Side-chain substitutions in a nanobody modelled against a RutC family protein

The starting design is a 113-residue nanobody that rests on a largely helical face of a RutC family protein from Vanrija, mainly through its second complementarity-determining region (CDR2). Nothing here was measured in a laboratory: structures and outcomes alike are computed. Residues are numbered sequentially along each chain, not by an antibody scheme.

Target sequence: MTTSTNPNKTPVPAAGSTAIFTRVIQSGPLVFLAGQTGNDPATGKLVPGGIVPETVQAFASIKETLAHAGLGLEDLVSVTIYVRDYPENIAALNELYPTLFPAGVPLPVRTAVGVAALPRNAAAEYQVIAARRE

Starting nanobody sequence: DVQLQASGGGSVQAGGSLRLSCVASQNIDRFVLLGWYRQVPGSQRERVALILKVIINYAGSVEGRFTISRDNAKNSIYLQMNNLKPEDSAVYYCRALRKDSYWGQGTQVTVSS

Backbone model:
């Protein structure tokens, strides 16, 4: 190999990795997180109750993951939402979604799309990008 | 089945403080959402303050004046309400959500001008 590292592709070791992906990569001012579903971190199983409890858990997990990079939910700049059963789930998601962010901070840009299936039959999966302050 | 007992309401003059309590019959660690809502007659319940796992959210009208907290050992959540205004007068309900939503019976807060 002629190049073994890319200085613009820096894993955050405390966030960990799996055999098939890295959970957090820093690239310049941007911080990329792996997709997050509403899995209970203690059991690895989806929290019961559908999209609302799942979304609360997913964002709690995102907040803890961001903390490994010294960031919080207020630092999110982009949120892509993959929604199973979009027509049935999007209204409840939209009602909850603003409460996940601090008042007085601009919301991230957002896309929400319907998908046929998600891992572990999740109701939603969140792909987020944050920006470092420095 | 989960039971929530709300208390701590009362009457105060504007600028005063109250602390609401809500005691759950089960360990509050199991819930993804714990919070306080309020309702005036003829209106729908409105969000006041939420604990969404590790995320804290306040309605804009109460931010900076109200503080939500929890005590896992006492299975309790609290709402410290400072600098109360007549507009804060309502019945306050606590809520806990895991799979289903559970509500306390309500406690009246009355703020006179």
């Amino acid at each position: 190999m002629t190049t073994s590292t890319n200085p613009n592709k820096t894993p955050v070791p405390a966030a960990g990795s799996t055999a098939i992906f890295t959970r957090v990569i820093q690239s310049g001012p941007l911080v990329f997180l792996a997709g997050q579903t509403g899995n209970d971190p203690a059991t690895g199983k989806l929290v019961p109750g559908g999209i609302v409890p799942e979304t609360v858990q997913a964002f709690a997990s995102i907040k803890e993951t961001l903390a490994h990079a010294g960031l919080g939910l207020e630092d999110l700049v982009s949120v892509t939402i993959y929604v199973r059963d979009y027509p049935e789930n999007i209204a409840a998601l939209n009602e909850l979604y603003p409460t996940l962010f601090p008042a007085g901070v601009p919301l991230p840009v957002r896309t929400a799309v319907g998908v046929a299936a998600l891992p572990r039959n999740a109701a939603a999966e969140y792909q987020v990008i944050a920006a470092r302050r420095e | 089945d989960v039971q929530l007992q709300a208390s701590g309401g009362g009457s105060v003059q504007a600028g005063g403080s109250l602390r609401l309590s809500c005691v759950a019959s089960q360990n509050i660690d199991r819930f993804v959402l714990l919070g306080w809502y309020r309702q005036v007659p003829g209106s729908q319940r409105e969000r006041v303050a939420l604990i969404l796992k590790v995320i804290i959210n306040y309605a804009g009208s109460v931010e900076g004046r109200f503080t939500i907290s929890r005590d896992n050992a006492k299975n309790s959540i609290y709402l410290q309400m400072n600098n109360l205004k007549p507009e804060d007068s309502a019945v306050y309900y606590c809520r806990a959500l895991r799979k289903d939503s559970y509500w306390g019976q309500g406690t009246q807060v009355t703020v006179s001008s």

In CDR2, the binder's Leu52 to Ile55 cover target Val56, Phe59, Ala60, Lys63, Leu73 and Leu100. Binder Arg47, Leu50, Leu52 and Asn57 gather around target Thr99, while Val32 in CDR1 meets target Pro53 and Val56, and Lys99 in CDR3 reaches target Gly49. Each trial modifies the best design so far, called the baseline, and substitutions always refer to the binder.

The first trial is p.Val54Phe, at a valine that contacts target Ala60 and Lys63 and forms a backbone hydrogen bond with the latter. The prediction flags a possible affinity gain, and the variant becomes the baseline. Phenylalanine keeps these interactions and adds target Val56, Phe59, Leu73 and Leu100, probably filling a hydrophobic hollow that valine cannot span. Binder Ile55 trades target Phe59 and Leu73 for Pro102, and binder Leu52 leaves target Thr99. Binder Asn57 gains a hydrogen bond to the target's Phe101 backbone, and binder Arg95 a salt bridge to target Glu95.

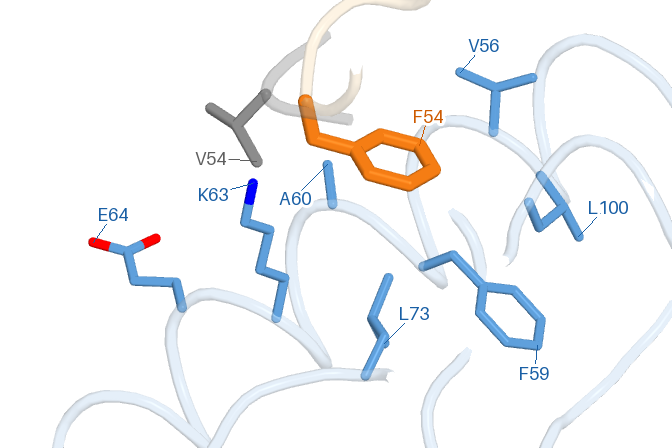
Close-up of p.Val54Phe, with the old side chain gray, the new one orange and target residues, including Val56, Phe59, Leu73 and Leu100, blue. Here and below, any dashes link polar atoms that lie close in one sampled model; the text counts only contacts that most of the models share.

Next, p.Phe54Met/p.Arg95Phe replaces both the ring in that hollow and the arginine paired with target Glu95. The computed effect is to lower affinity sharply. No reliable binding geometry emerges. Losing either the rigid ring or the charge pair could be responsible, and this trial cannot separate them.

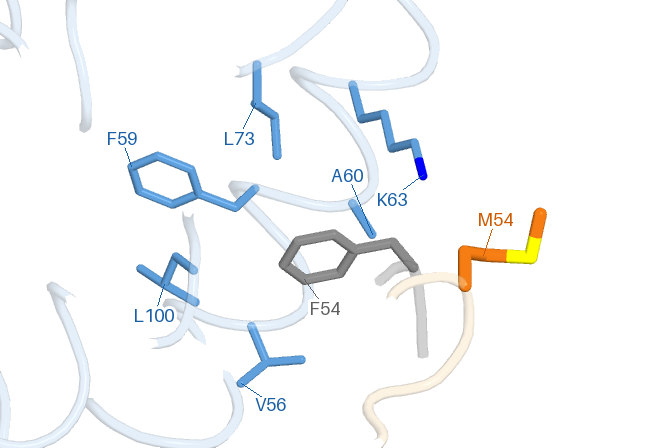
p.Phe54Met, overlaid on the baseline pose, near target Val56, Phe59 and Leu100.

The substitution p.Tyr58Trp enlarges a CDR2 residue that only grazes target Ala103. If it were made, binding would be expected to suffer severely. The variant cannot be placed with confidence, and so marginal a contact does not explain why.

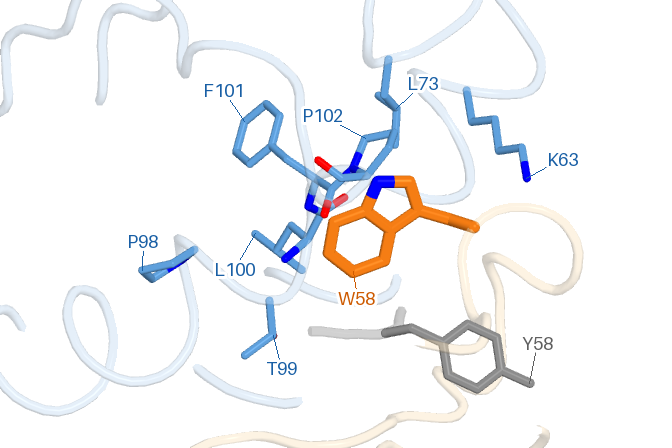
p.Tyr58Trp, overlaid on the baseline pose, near target Pro98 to Pro102.

With p.Phe54Trp, a larger ring replaces the phenylalanine lying between target Val56, Phe59 and Leu100. When introduced, it impairs predicted binding. Tryptophan reaches the same target residues, and binder Lys53 gains contact with target Val56, but the backbone hydrogen bond to target Lys63 disappears. The bulkier ring may nudge the loop out of position.

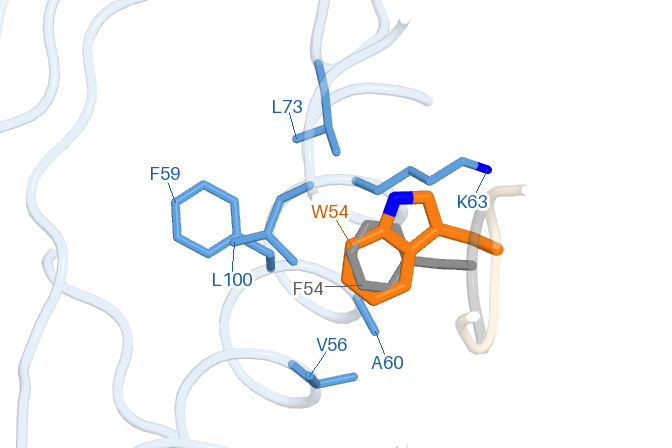
p.Phe54Trp among target Val56, Phe59, Ala60, Lys63, Leu73 and Leu100.

In CDR3, p.Lys99Thr shortens a lysine that now just brushes target Gly49. The computed verdict is a large loss. Threonine hydrogen-bonds to the backbone of that glycine, and binder Lys53 gains contact with target Val56, so the contacts do not account for the decline.

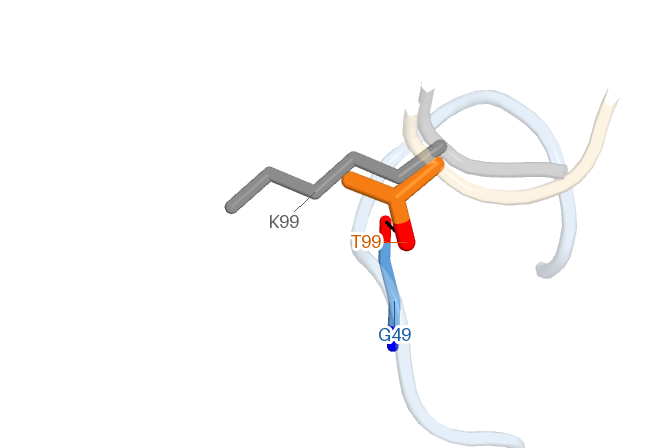
p.Lys99Thr beside target Gly49.

The trial of p.Ile55His concerns an isoleucine lying against target Phe101 and Pro102. The prediction points to a steep fall in affinity. No dependable complex results, perhaps because a flat, polar imidazole is a poor substitute for a branched hydrocarbon against this nonpolar loop.

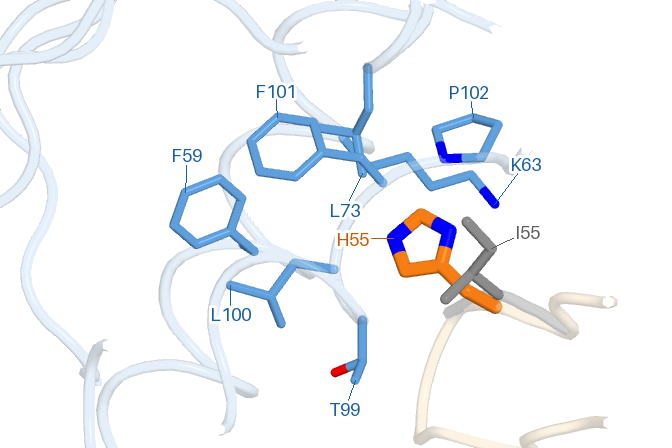
p.Ile55His, overlaid on the baseline pose, near target Leu100, Phe101 and Pro102.

Returning to CDR3, p.Leu97Lys alters a leucine in contact with target Val52. Its modelled effect is to weaken binding greatly. The nanobody's placement becomes uncertain; plausibly, a charged group is costly to accommodate beside the target's valine.

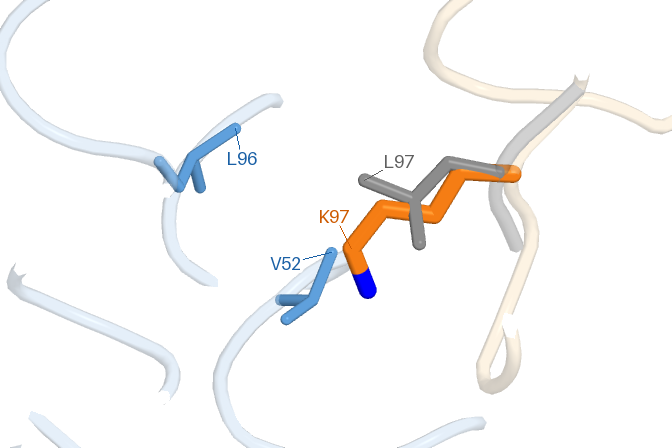
p.Leu97Lys, overlaid on the baseline pose, near target Val52 and Leu96.

The substitution p.Phe54Gly removes the side chain that occupies the hollow around target Phe59 and Leu73. Were it made, predicted binding would be badly compromised. No credible pose is found. Glycine presumably leaves the hollow empty and makes the loop more flexible.

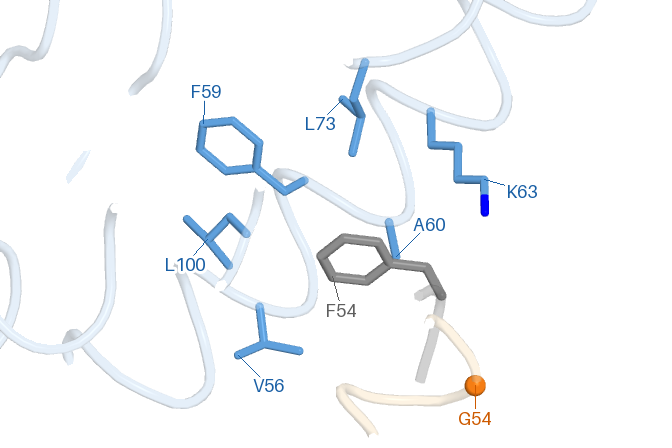
p.Phe54Gly, overlaid on the baseline pose, near target Phe59, Leu73 and Leu100.

With p.Leu97Phe, the leucine against target Val52 becomes aromatic. Once introduced, this strongly impairs modelled binding, and the orientation is again unresolved. Since lysine and phenylalanine both fare poorly, the position probably depends on leucine's size and shape as well as its hydrophobicity.

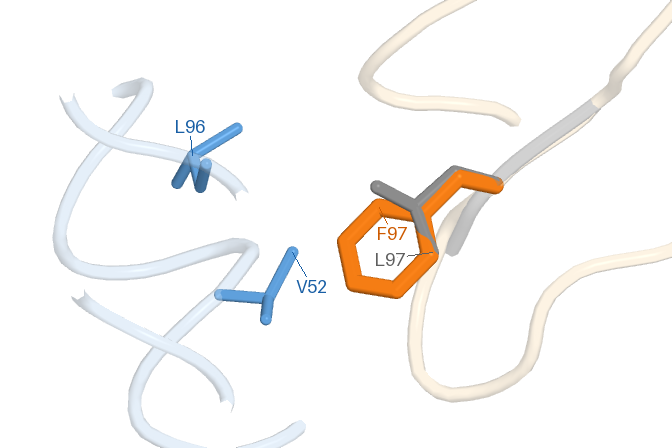
p.Leu97Phe, overlaid on the baseline pose, near target Val52 and Leu96.

In CDR1, p.Leu33Gln replaces a leucine that makes only glancing contact with target Leu96 and Thr99. The predicted result is a gain, and the substitution joins p.Val54Phe in the baseline. Glutamine hydrogen-bonds to target Thr99, suggesting that an amide makes better use of this polar neighbour than a loosely fitting hydrocarbon does.

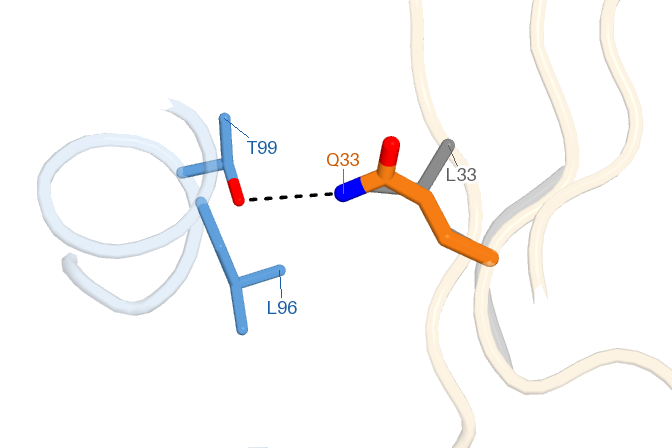
p.Leu33Gln beside target Leu96 and Thr99.

Next door, p.Val32Ile adds one carbon to a valine seated on target Pro53 and Val56. The prediction flags a major loss of affinity. No trustworthy arrangement is obtained, which may mean that there is little spare room against the target's helix.

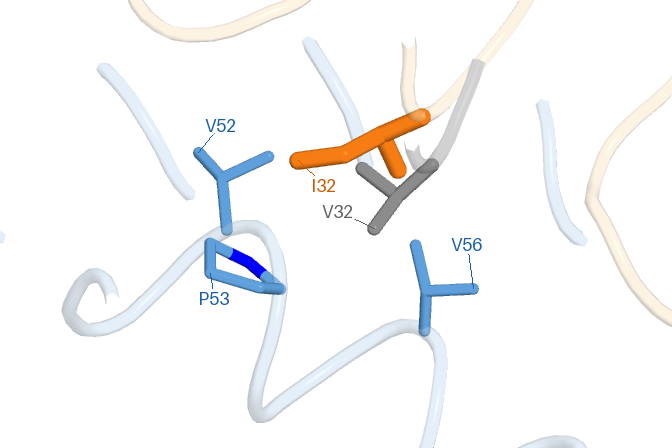
p.Val32Ile near target Val52, Pro53 and Val56.

The substitution p.Asn57Leu exchanges the amide that hydrogen-bonds to the target's Phe101 backbone for a hydrocarbon. Its computed effect is to lower affinity substantially. The complex is too uncertain to inspect, but leucine's side chain cannot form that bond and would probably leave a polar backbone group unsatisfied.

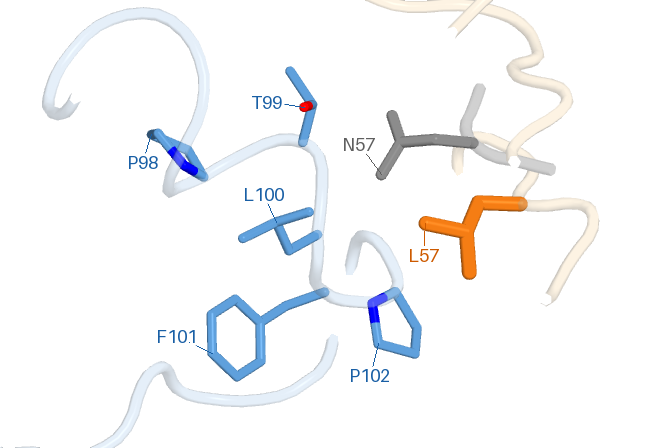
p.Asn57Leu near target Thr99, Leu100 and Phe101.

Also in CDR2, p.Leu52Phe enlarges a leucine resting on target Val56. With this change, binding would be expected to deteriorate markedly. The ring adds contacts with target Thr99 and Leu100, but binder Phe54 loses target Leu73 and Leu100, and binder Lys53 loses a hydrogen bond that it makes to target Gln57 in the baseline. The new ring seems to compete with binder Phe54 for the hollow.

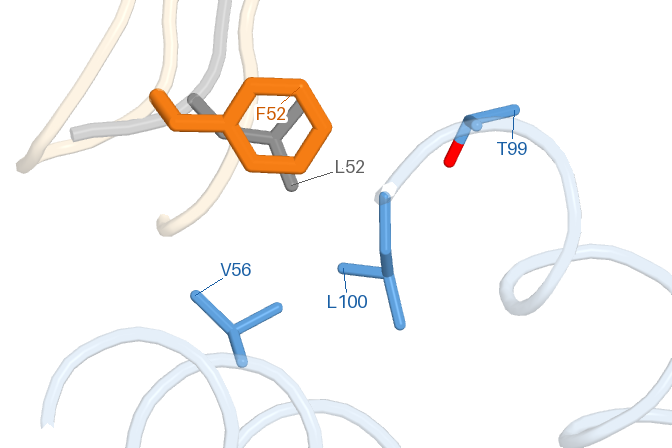
p.Leu52Phe beside target Val56, Thr99 and Leu100.

The pair p.Phe54Arg/p.Asn57Leu changes both the ring in the hollow and the amide bonded to target Phe101. Together they are predicted to impair binding severely, and no convincing pose remains. A charge seems ill suited to the hollow, but p.Asn57Leu alone already does comparable damage, so the arginine's share is unknown.

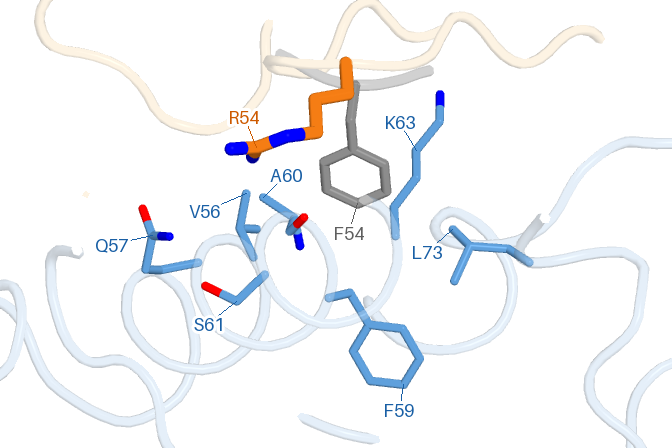
p.Phe54Arg, overlaid on the baseline pose, near target Val56, Phe59 and Lys63.

With p.Val32Phe, an aromatic ring replaces the valine against target Pro53 and Val56. The computed verdict is a heavy loss. As with isoleucine, the nanobody has no well-defined placement, consistent with a tight limit on size here.

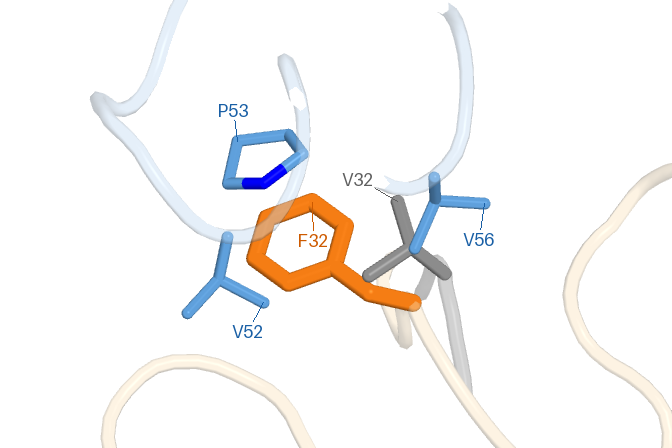
p.Val32Phe near target Val52, Pro53 and Val56.

The trial of p.Lys53Pro/p.Arg98Tyr replaces the lysine bonded to target Gln57 and an arginine that skims target Pro48, Gly49, Val52 and Pro53. The prediction indicates a possible affinity gain, and both substitutions enter the baseline. The new proline contacts target Val56, which binder Leu52 relinquishes. The tyrosine lies against target Gly49 and Pro53 and hydrogen-bonds to the backbone of target Pro48. Proline may stiffen CDR2 while tyrosine secures a loose edge, although neither can be credited separately.

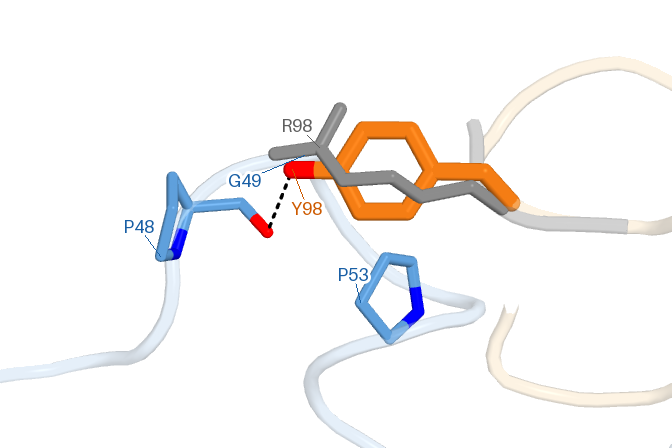
p.Arg98Tyr beside target Pro48, Gly49 and Pro53.

The substitution p.Arg95Asp reverses the charge of the residue salt-bridged to target Glu95. Its modelled effect is to lower affinity. Aspartate keeps no steady contact with the target, probably because it is short and repelled by the glutamate.

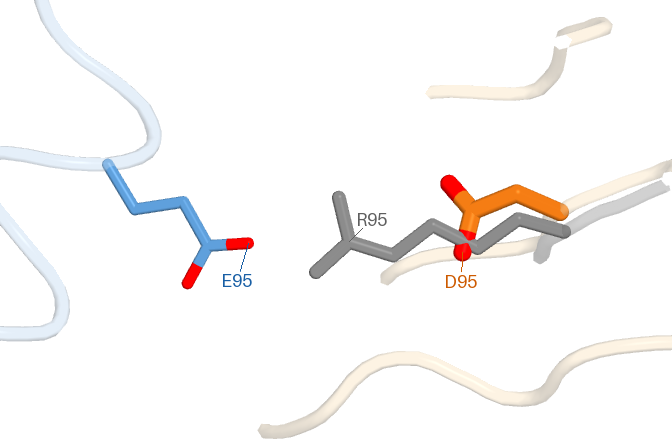
p.Arg95Asp and target Glu95.

In p.Val32Ile/p.Tyr98Lys, the changes fall on the valine against target Pro53 and Val56 and the tyrosine bonded to target Pro48. If both were made, predicted binding would be much weaker. Isoleucine additionally reaches target Val52, but lysine only grazes target Val52 and Pro53, without the hydrogen bond. Binder Phe54 also loses target Leu100, and binder Ile55 loses target Phe101 and Pro102, suggesting a shifted fit. Because p.Val32Ile alone was damaging in an earlier baseline, the loss cannot be assigned to removing the tyrosine.

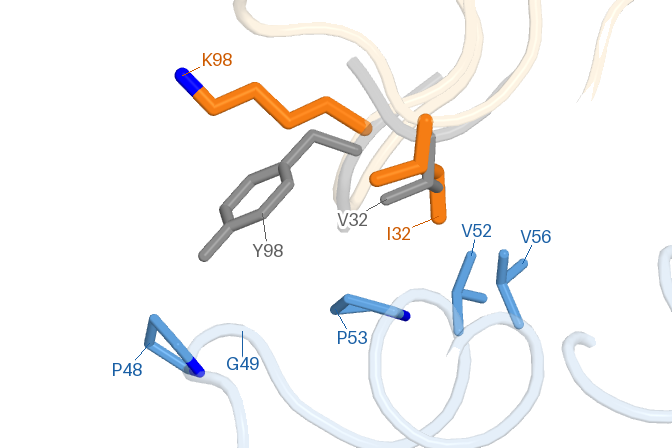
p.Val32Ile/p.Tyr98Lys near target Pro48, Gly49, Val52, Pro53 and Val56.

The best design overall carries p.Leu33Gln/p.Lys53Pro/p.Val54Phe/p.Arg98Tyr. Its interface is modelled with confidence, and its predicted binding is far better than that of the starting design.

Final nanobody sequence: DVQLQASGGGSVQAGGSLRLSCVASQNIDRFVQLGWYRQVPGSQRERVALILPFIINYAGSVEGRFTISRDNAKNSIYLQMNNLKPEDSAVYYCRALYKDSYWGQGTQVTVSS

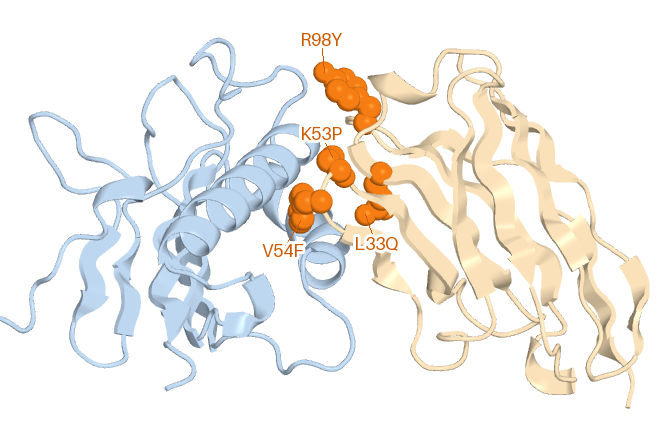
The whole final complex, with the target pale blue, the binder pale orange and side chains that differ from the start as orange spheres.

Against this target, the predictions favor phenylalanine at binder position 54, filling the hollow formed by target Val56, Phe59, Ala60, Lys63, Leu73 and Leu100 while preserving the backbone hydrogen bond. Around it they favor modest aliphatic side chains: binder Val32 on target Pro53 and Val56, Ile55 on target Phe101 and Pro102, and Leu97 on target Val52. The preferred polar partners are binder Gln33 for target Thr99, Asn57 for the target's Phe101 backbone and Arg95 for target Glu95. Binder Pro53 and Tyr98 are favored as a pair, the tyrosine engaging the target's Pro48 loop.

The predictions disfavor emptying or overfilling the hollow, adding bulk at binder positions 32, 52 or 97, putting polar groups at 55 or 97, removing the amide at 57 and reversing the charge at 95. They also favor retaining binder Tyr58 and Lys99, for reasons the contacts leave unclear. Added contacts appear most useful when they leave binder Phe54 fully seated.